Designing a minibinder against DNA-damage-inducible protein D

A phenylalanine on one of the target's helices stands out at this site, lying against two binder helices in the starting model. The target is DNA-damage-inducible protein D from Bacteroidota, possibly a single domain, and the binder has 91 residues. All structures and binding effects here were computed, and none was tested experimentally.

Target sequence: MKKIETIVPYNQNVPLHIGAFIEAIEQLEMHFNAASMEHFFESDKELGMAIKRAMAICRNLGFPLEQHFSKRYVSNSDSHNLKIDWQMSKTAYFLTMINGDPDNPLVGRFQWELLKKMV

Starting design and first running best: MKIVEFNELVENPFKSIDKLLDEARKLIESGDNPNALGILAFILIFIYVQGLLSEEKQAEFANTATEFAKNQKKDKEEIKKLIDKMKRILQ

Predicted starting complex, target first:
Amino acid sequence: MKKIETIVPYNQNVPLHIGAFIEAIEQLEMHFNAASMEHFFESDKELGMAIKRAMAICRNLGFPLEQHFSKRYVSNSDSHNLKIDWQMSKTAYFLTMINGDPDNPLVGRFQWELLKKMV
Amino acid sequence: MKIVEFNELVENPFKSIDKLLDEARKLIESGDNPNALGILAFILIFIYVQGLLSEEKQAEFANTATEFAKNQKKDKEEIKKLIDKMKRILQ
């Protein structure tokens, strides 16, 4: 029985094209800043917890944290206060996105889209 | 700093993406390339997880974003052209 003719393609071209964009950013030797993904989360608290969870995962996997997360301080444009904006590797960036609150529909949807490729 | 509130993003996704593309353009023009490209990465993932466009249009959007990343040091007109192309794909 020919496998390729009876199975709808599971590898959608969209993830490969997104991957190509992310690879292009990496080839420019750029970091990802947490501020650029803040819209993915319902609150600054959710983003902060997602980052902590991503750090915990890196520790558990033996990834050197200093290669994936770097703290920087930026001024908040509306309040004149300093806040922390994390610089992240590609790995940290995506780990953070999938570790937001389960009640956040974007987080759960992303987790499912990634899992769907295995099932 | 949020350009679009979370509820507005979810409730008015295309209008919100249009605003985010304008911000990416402004960030590139001011030399903040990492945040501009980070916004594009977010937009790609947001479109993908929400299923906002056909697969063909999502691929076209992602390829245009890749062209943007590879040409980010080009002149102002090329950057505008790529942003306008991404906006047209949303229509």

The first design combined I3V, V4I, N33L and V49A, and my read was a large loss in predicted affinity. No reliable complex emerged. Binder Val49 had rested against target Arg109 and Phe110, so alanine may have left a gap, but the edits' effects could not be separated.

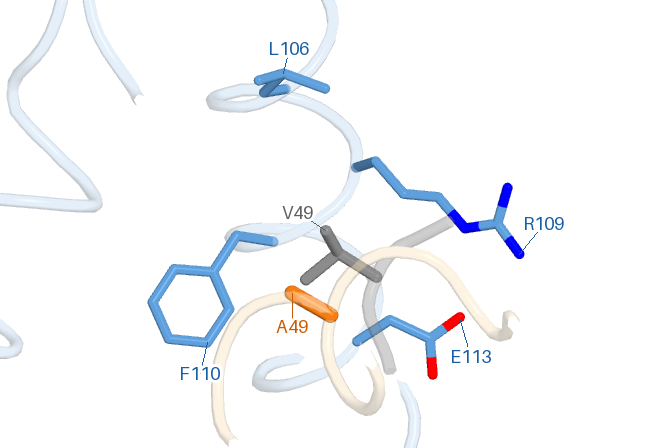
V49A near target Leu106, Arg109, Phe110 and Glu113, with the old side chain gray, the new one orange and target residues blue. Throughout, dashed lines are the polar contacts of just the one model drawn; the discussion ignores those that don't recur across predictions.

F42P with F46L was classified as strongly affinity-reducing in the prediction. Both positions kept their target partners, but binder Ile3 lost target His39. Proline lacks a backbone amide hydrogen and may have strained the binder's third helix.

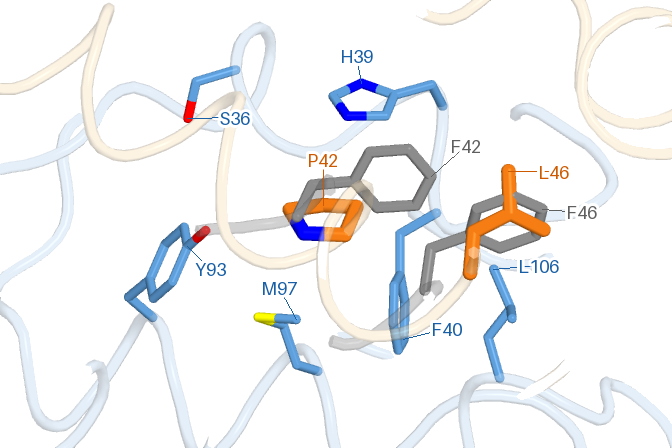
F42P and F46L near target His39, Phe40, Met97 and Leu106.

For L37F with L40F, predicted binding went downward. The rings reached the same target residues as the leucines, while binder Ala41 lost target Tyr93 and binder Ala69 lost target Phe21. The extra bulk perhaps held those alanines away.

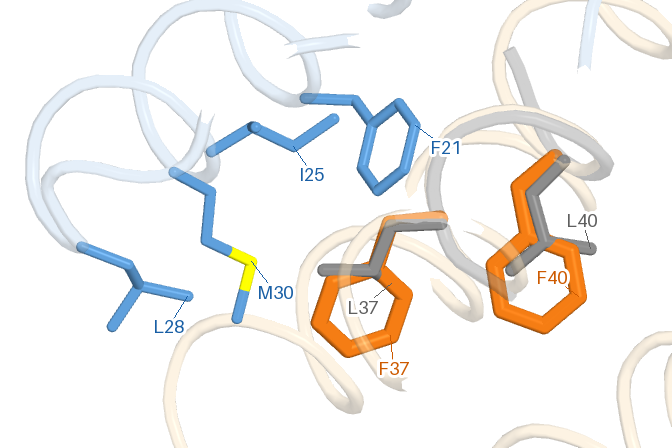
L37F and L40F near target Phe21, Ile25, Leu28 and Met30.

M1E with T66I was expected to weaken binding sharply. Binder Met1 had hydrogen-bonded through its backbone to target Glu38, so charge repulsion was possible, while binder Thr66 had only grazed the target. No dependable pose remained to check that idea.

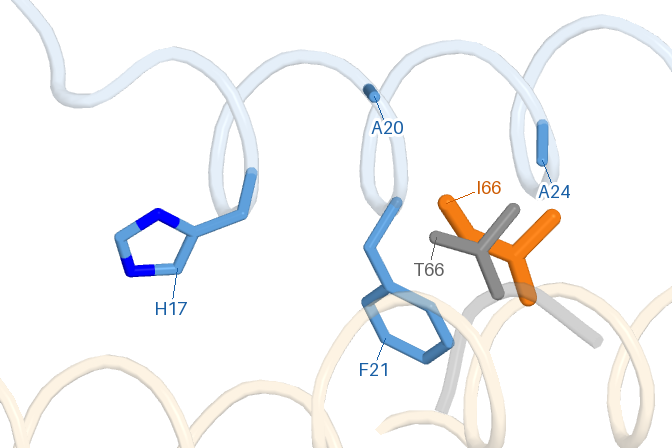
T66I near target His17, Ala20, Phe21 and Ala24.

On F42N with N63S, the computed verdict was strongly destabilizing for binding. Binder Asn42 hydrogen-bonded to target Tyr93 but gave up the ring's packing against His39, and binder Ser63 lost the bond to target His17. The new polar contact apparently could not compensate.

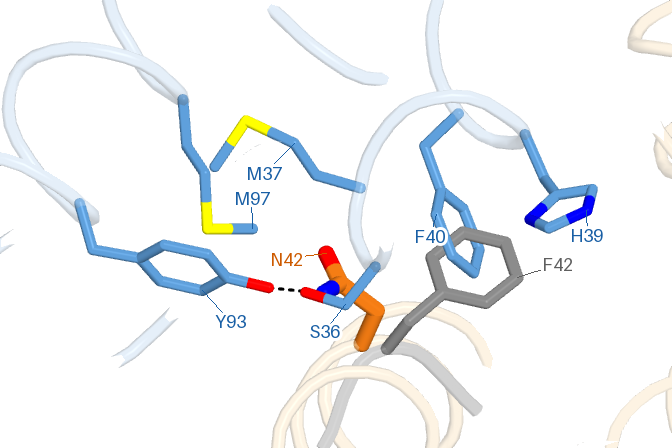
F42N near target Met37, His39, Phe40 and Tyr93.

When P34Q and K73R went into the binder, predicted affinity rose, making this the running best. Binder Pro34 had hardly reached the target, whereas Gln34 packed against target Met30 and His31 and hydrogen-bonded to the His31 backbone, Asn33 and Gln87. Its amide, both donor and acceptor, seemed the likelier contributor, since binder Arg73 made no lasting contact.

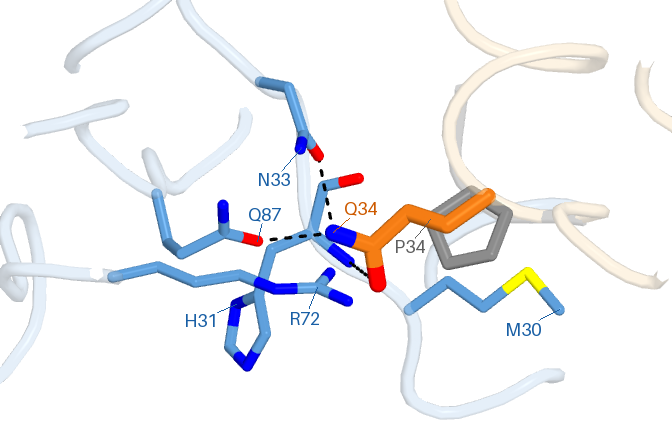
P34Q near target Met30, His31, Asn33 and Gln87.

My read on K2H, V4Q, I45L and R73Y was a large predicted loss. Binder Ile45 had touched target Tyr93, Phe94, Met97 and Phe110, but leucine kept only Phe94, suggesting that branching mattered. Binder positions 3 and 4 also lost their backbone bonds to target His39, although binder His2 gained a bond to target Asp44.

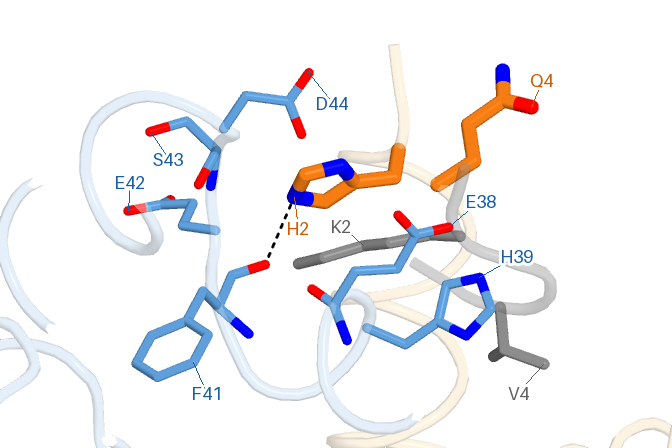
K2H and V4Q near target Glu38, His39 and Asp44, with the old binder laid onto the new pose.

V4I with A59I was classed as affinity-enhancing in the model and became the running best. Binder Ile4 kept the backbone bond to target His39. Binder Ala59 had touched only target His17, while isoleucine also reached Asn13 and Val14, plausibly filling spare room, though binder Asn63 lost its bond to target His17.

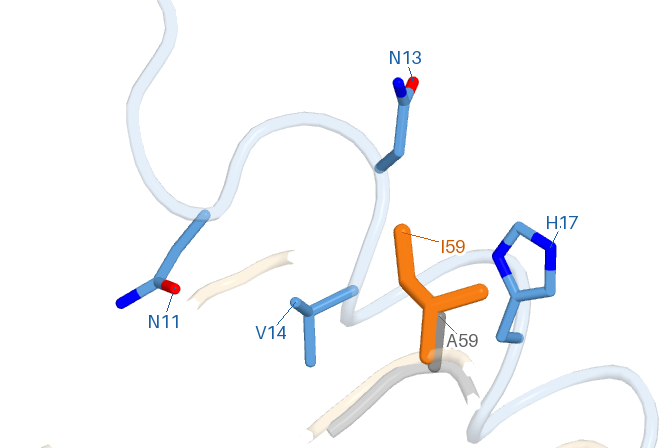
A59I near target Asn13, Val14 and His17.

With A41F and Q58Y, predicted binding headed steeply downward. Binder Phe41 reached beyond target Phe21 and Tyr93 to Ile22, Phe32 and Phe94, and binder Tyr58 added target Ile18. Those gains did not explain the result, although contacts lost elsewhere hinted at crowding.

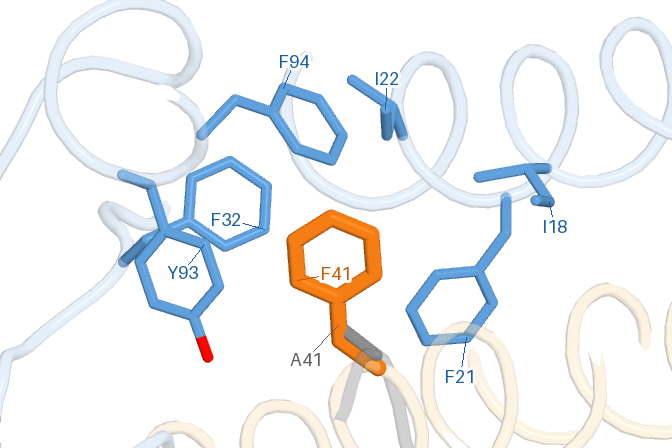
A41F near target Phe21, Ile22, Phe32, Tyr93 and Phe94.

Q34L with T66W was expected to weaken binding greatly, and no trustworthy complex was found. Leucine could not supply glutamine's side-chain hydrogen bonds to target His31 and Asn33, and tryptophan may have been too large beside target Phe21.

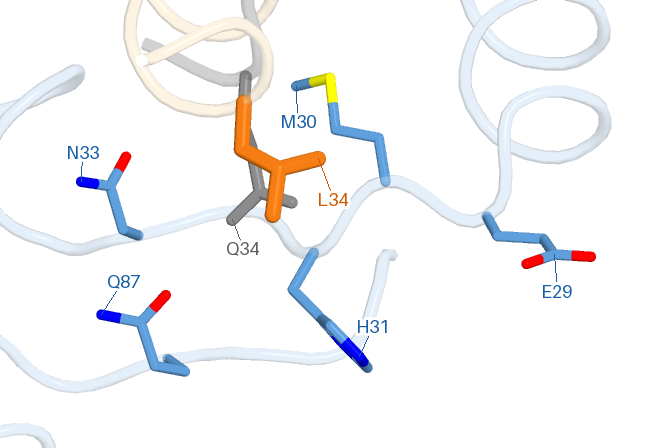
Q34L near target Met30, His31, Asn33 and Gln87.

The modeled verdict on L9I with Q50M was strongly destabilizing for binding. Binder Met50 traded a hydrogen bond to target Arg109 for packing and left Leu106. Binder Ile9 still touched target His39, but binder Lys2 and Ile3 lost backbone bonds to the target, so either edit could have been responsible.

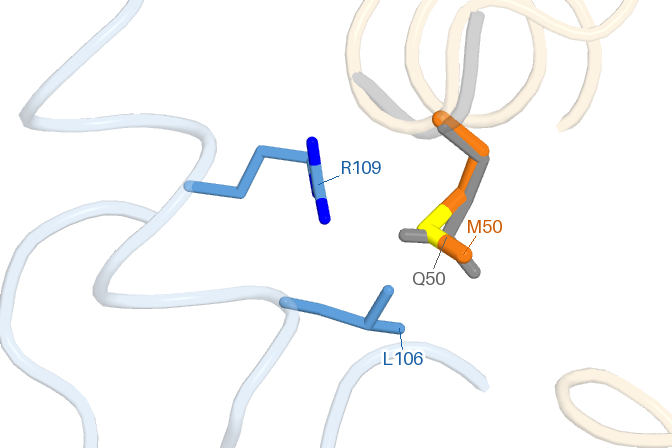
Q50M near target Leu106 and Arg109.

Putting in L37R and A69G lowered predicted affinity. Binder Leu37 had nestled against target Phe21, Ile25 and Met30, whereas arginine bonded to the backbone of target Leu28 and Glu29. Binder Gly69 lost target Phe21 and the pose shifted, consistent with a charge fitting poorly in a nonpolar patch.

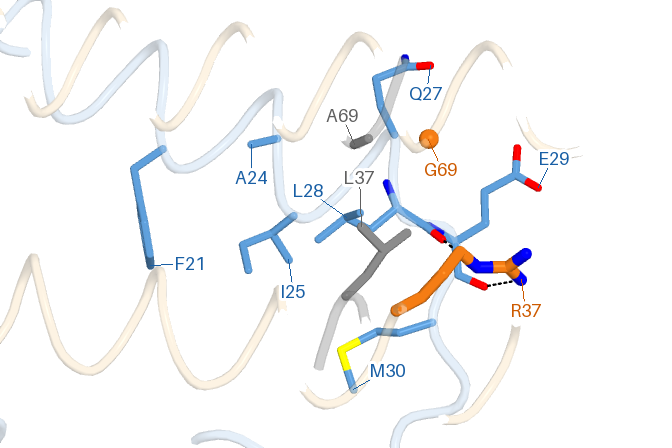
L37R and A69G near target Phe21, Ile25, Leu28, Glu29 and Met30.

I read M1K, I4Q, E55L and Q72L as a predicted loss in affinity. Binder positions 1 and 4 lost their backbone bonds to target Glu38 and His39, suggesting a loosened N-terminus. Binder Leu55 let go of target Val14, and binder position 72 stayed peripheral.

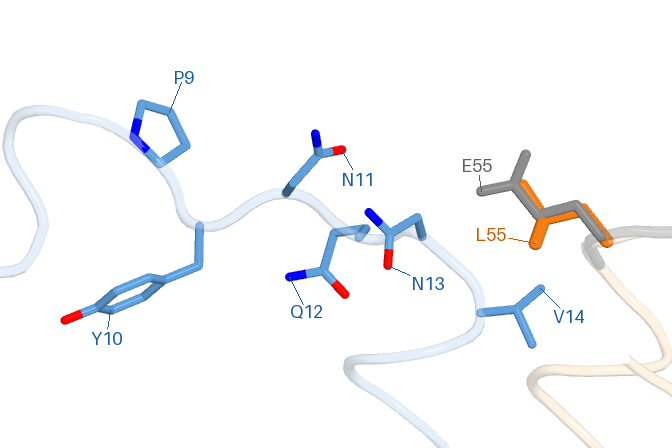
E55L near target Gln12, Asn13 and Val14.

Q34P with I59A fell into the strongly affinity-reducing class by prediction. Restoring these starting residues removed hydrogen bonds to target His31 and Asn33 and packing against Asn13 and Val14. That supported the value of the glutamine and isoleucine together, without apportioning it.

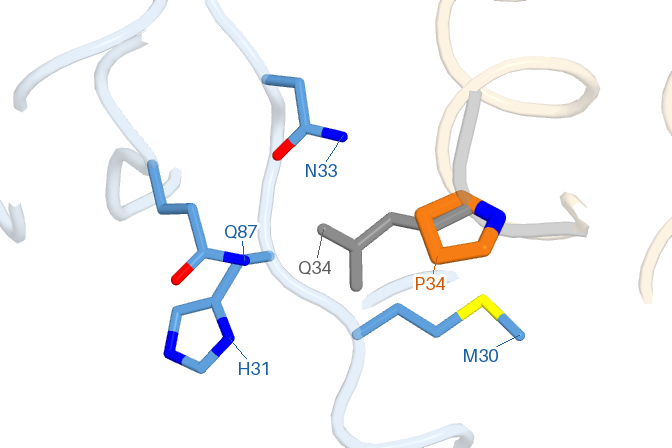
Q34P near target Met30, His31, Asn33 and Gln87.

For L40I with Y48F, the predicted direction was sharply downward. Binder Ile40 lost target Phe21, and binder Phe48, lacking the hydroxyl, kept target Val14, Pro15 and Ile18 but lost Asn11 and Glu113. Leucine's shape, tyrosine's polar tip or both probably mattered.

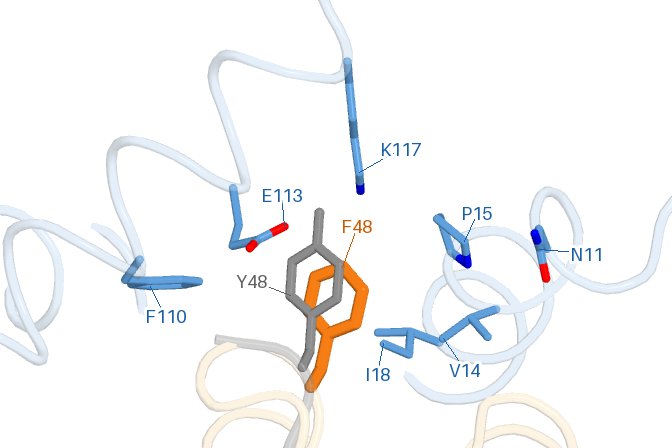
Y48F near target Asn11, Val14, Pro15, Ile18 and Glu113.

I3V, F6K, Q58K and Q72F were expected to weaken binding severely, and the binder could not be placed with confidence. Binder Phe6 had spanned target Phe40 to Glu42 and Asn104 to Leu106, making the loss of its ring one plausible cause.

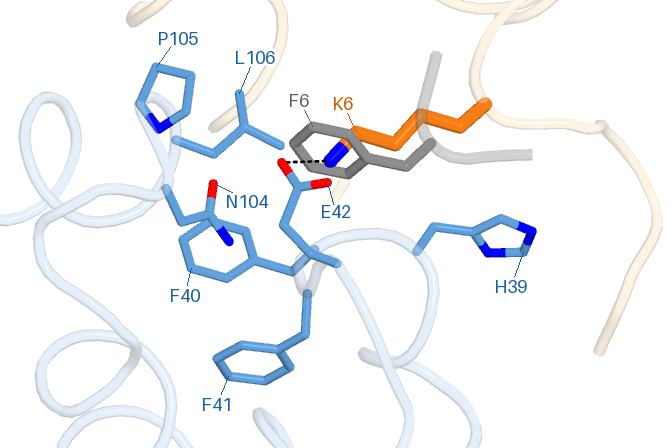
F6K near target Phe40, Phe41, Pro105 and Leu106.

For M1S, A41L, V49I and Q50M, the computed verdict was stabilizing for binding, and this became the running best. Binder Leu41 added target Ile22 and Phe32, perhaps filling space more comfortably than phenylalanine had. Binder Ile49 kept valine's partners, binder Met50 lay against target Leu106 and Arg109, and binder Ser1 lost the bond to target Glu38. Q50M had also appeared in a losing design, and no single edit could take the credit.

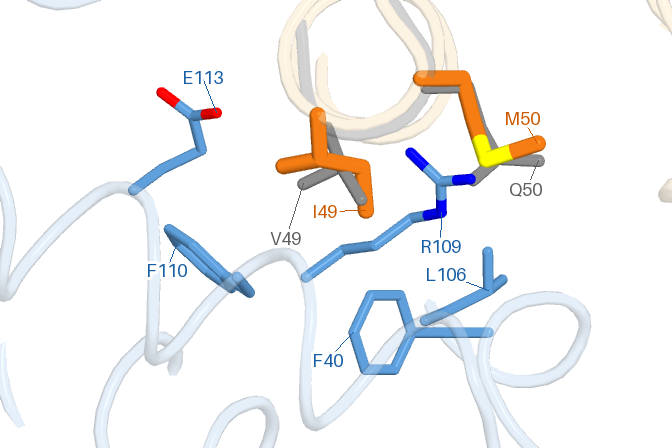
V49I and Q50M near target Leu106, Arg109 and Phe110.

When F6R and N63D went in, predicted affinity fell. Binder Asp63 kept the hydrogen bond to target His17. Binder Arg6 bonded to target Asn104 and the Phe40 backbone but abandoned Phe41 and Pro105, suggesting that polar bonds were a poor substitute for aromatic packing.

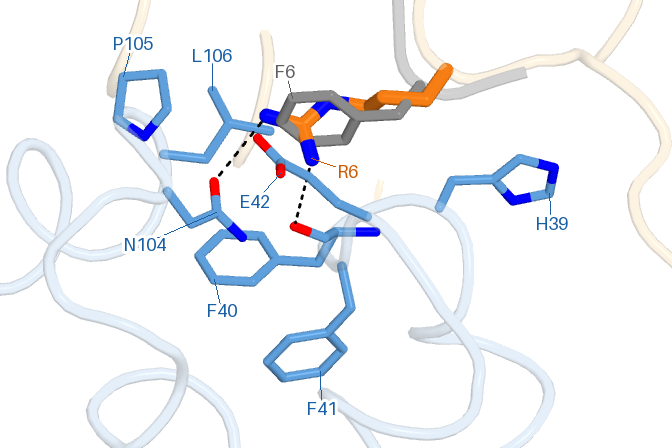
F6R near target Phe40, Phe41, Asn104 and Pro105.

The overall best carried M1S, V4I, P34Q, A41L, V49I, Q50M, A59I and K73R. It had a confidently modeled interface and was predicted to bind far better than the start.

Final sequence: SKIIEFNELVENPFKSIDKLLDEARKLIESGDNQNALGILLFILIFIYIMGLLSEEKQIEFANTATEFAKNQRKDKEEIKKLIDKMKRILQ

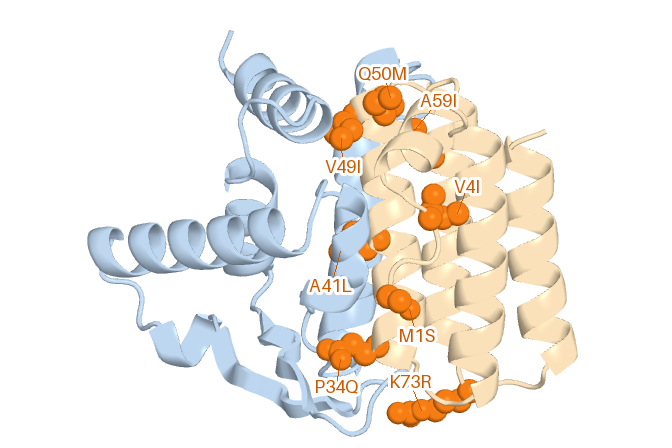
The final complex, with the target pale blue, the binder pale orange and side chains that differ from the start as orange spheres.

Taken together, and allowing that edits always came in groups, the predictions favored a closely fitted nonpolar face on the binder's third helix. That meant leucines at 37, 40, 41 and 44 around target Phe21, phenylalanine at 42 against target His39 and Phe40, and isoleucines at 45 and 49 near target Phe110. Around this core they favored an aromatic ring at binder position 6, a hydrogen-bonding glutamine at 34, tyrosine at 48, isoleucine at 59, and an N-terminal backbone held near target His39. They disfavored designs with proline at 42, charges at 6 or 37, large rings crowded around target Phe21, or leucine and isoleucine interchanged at 40 or 45.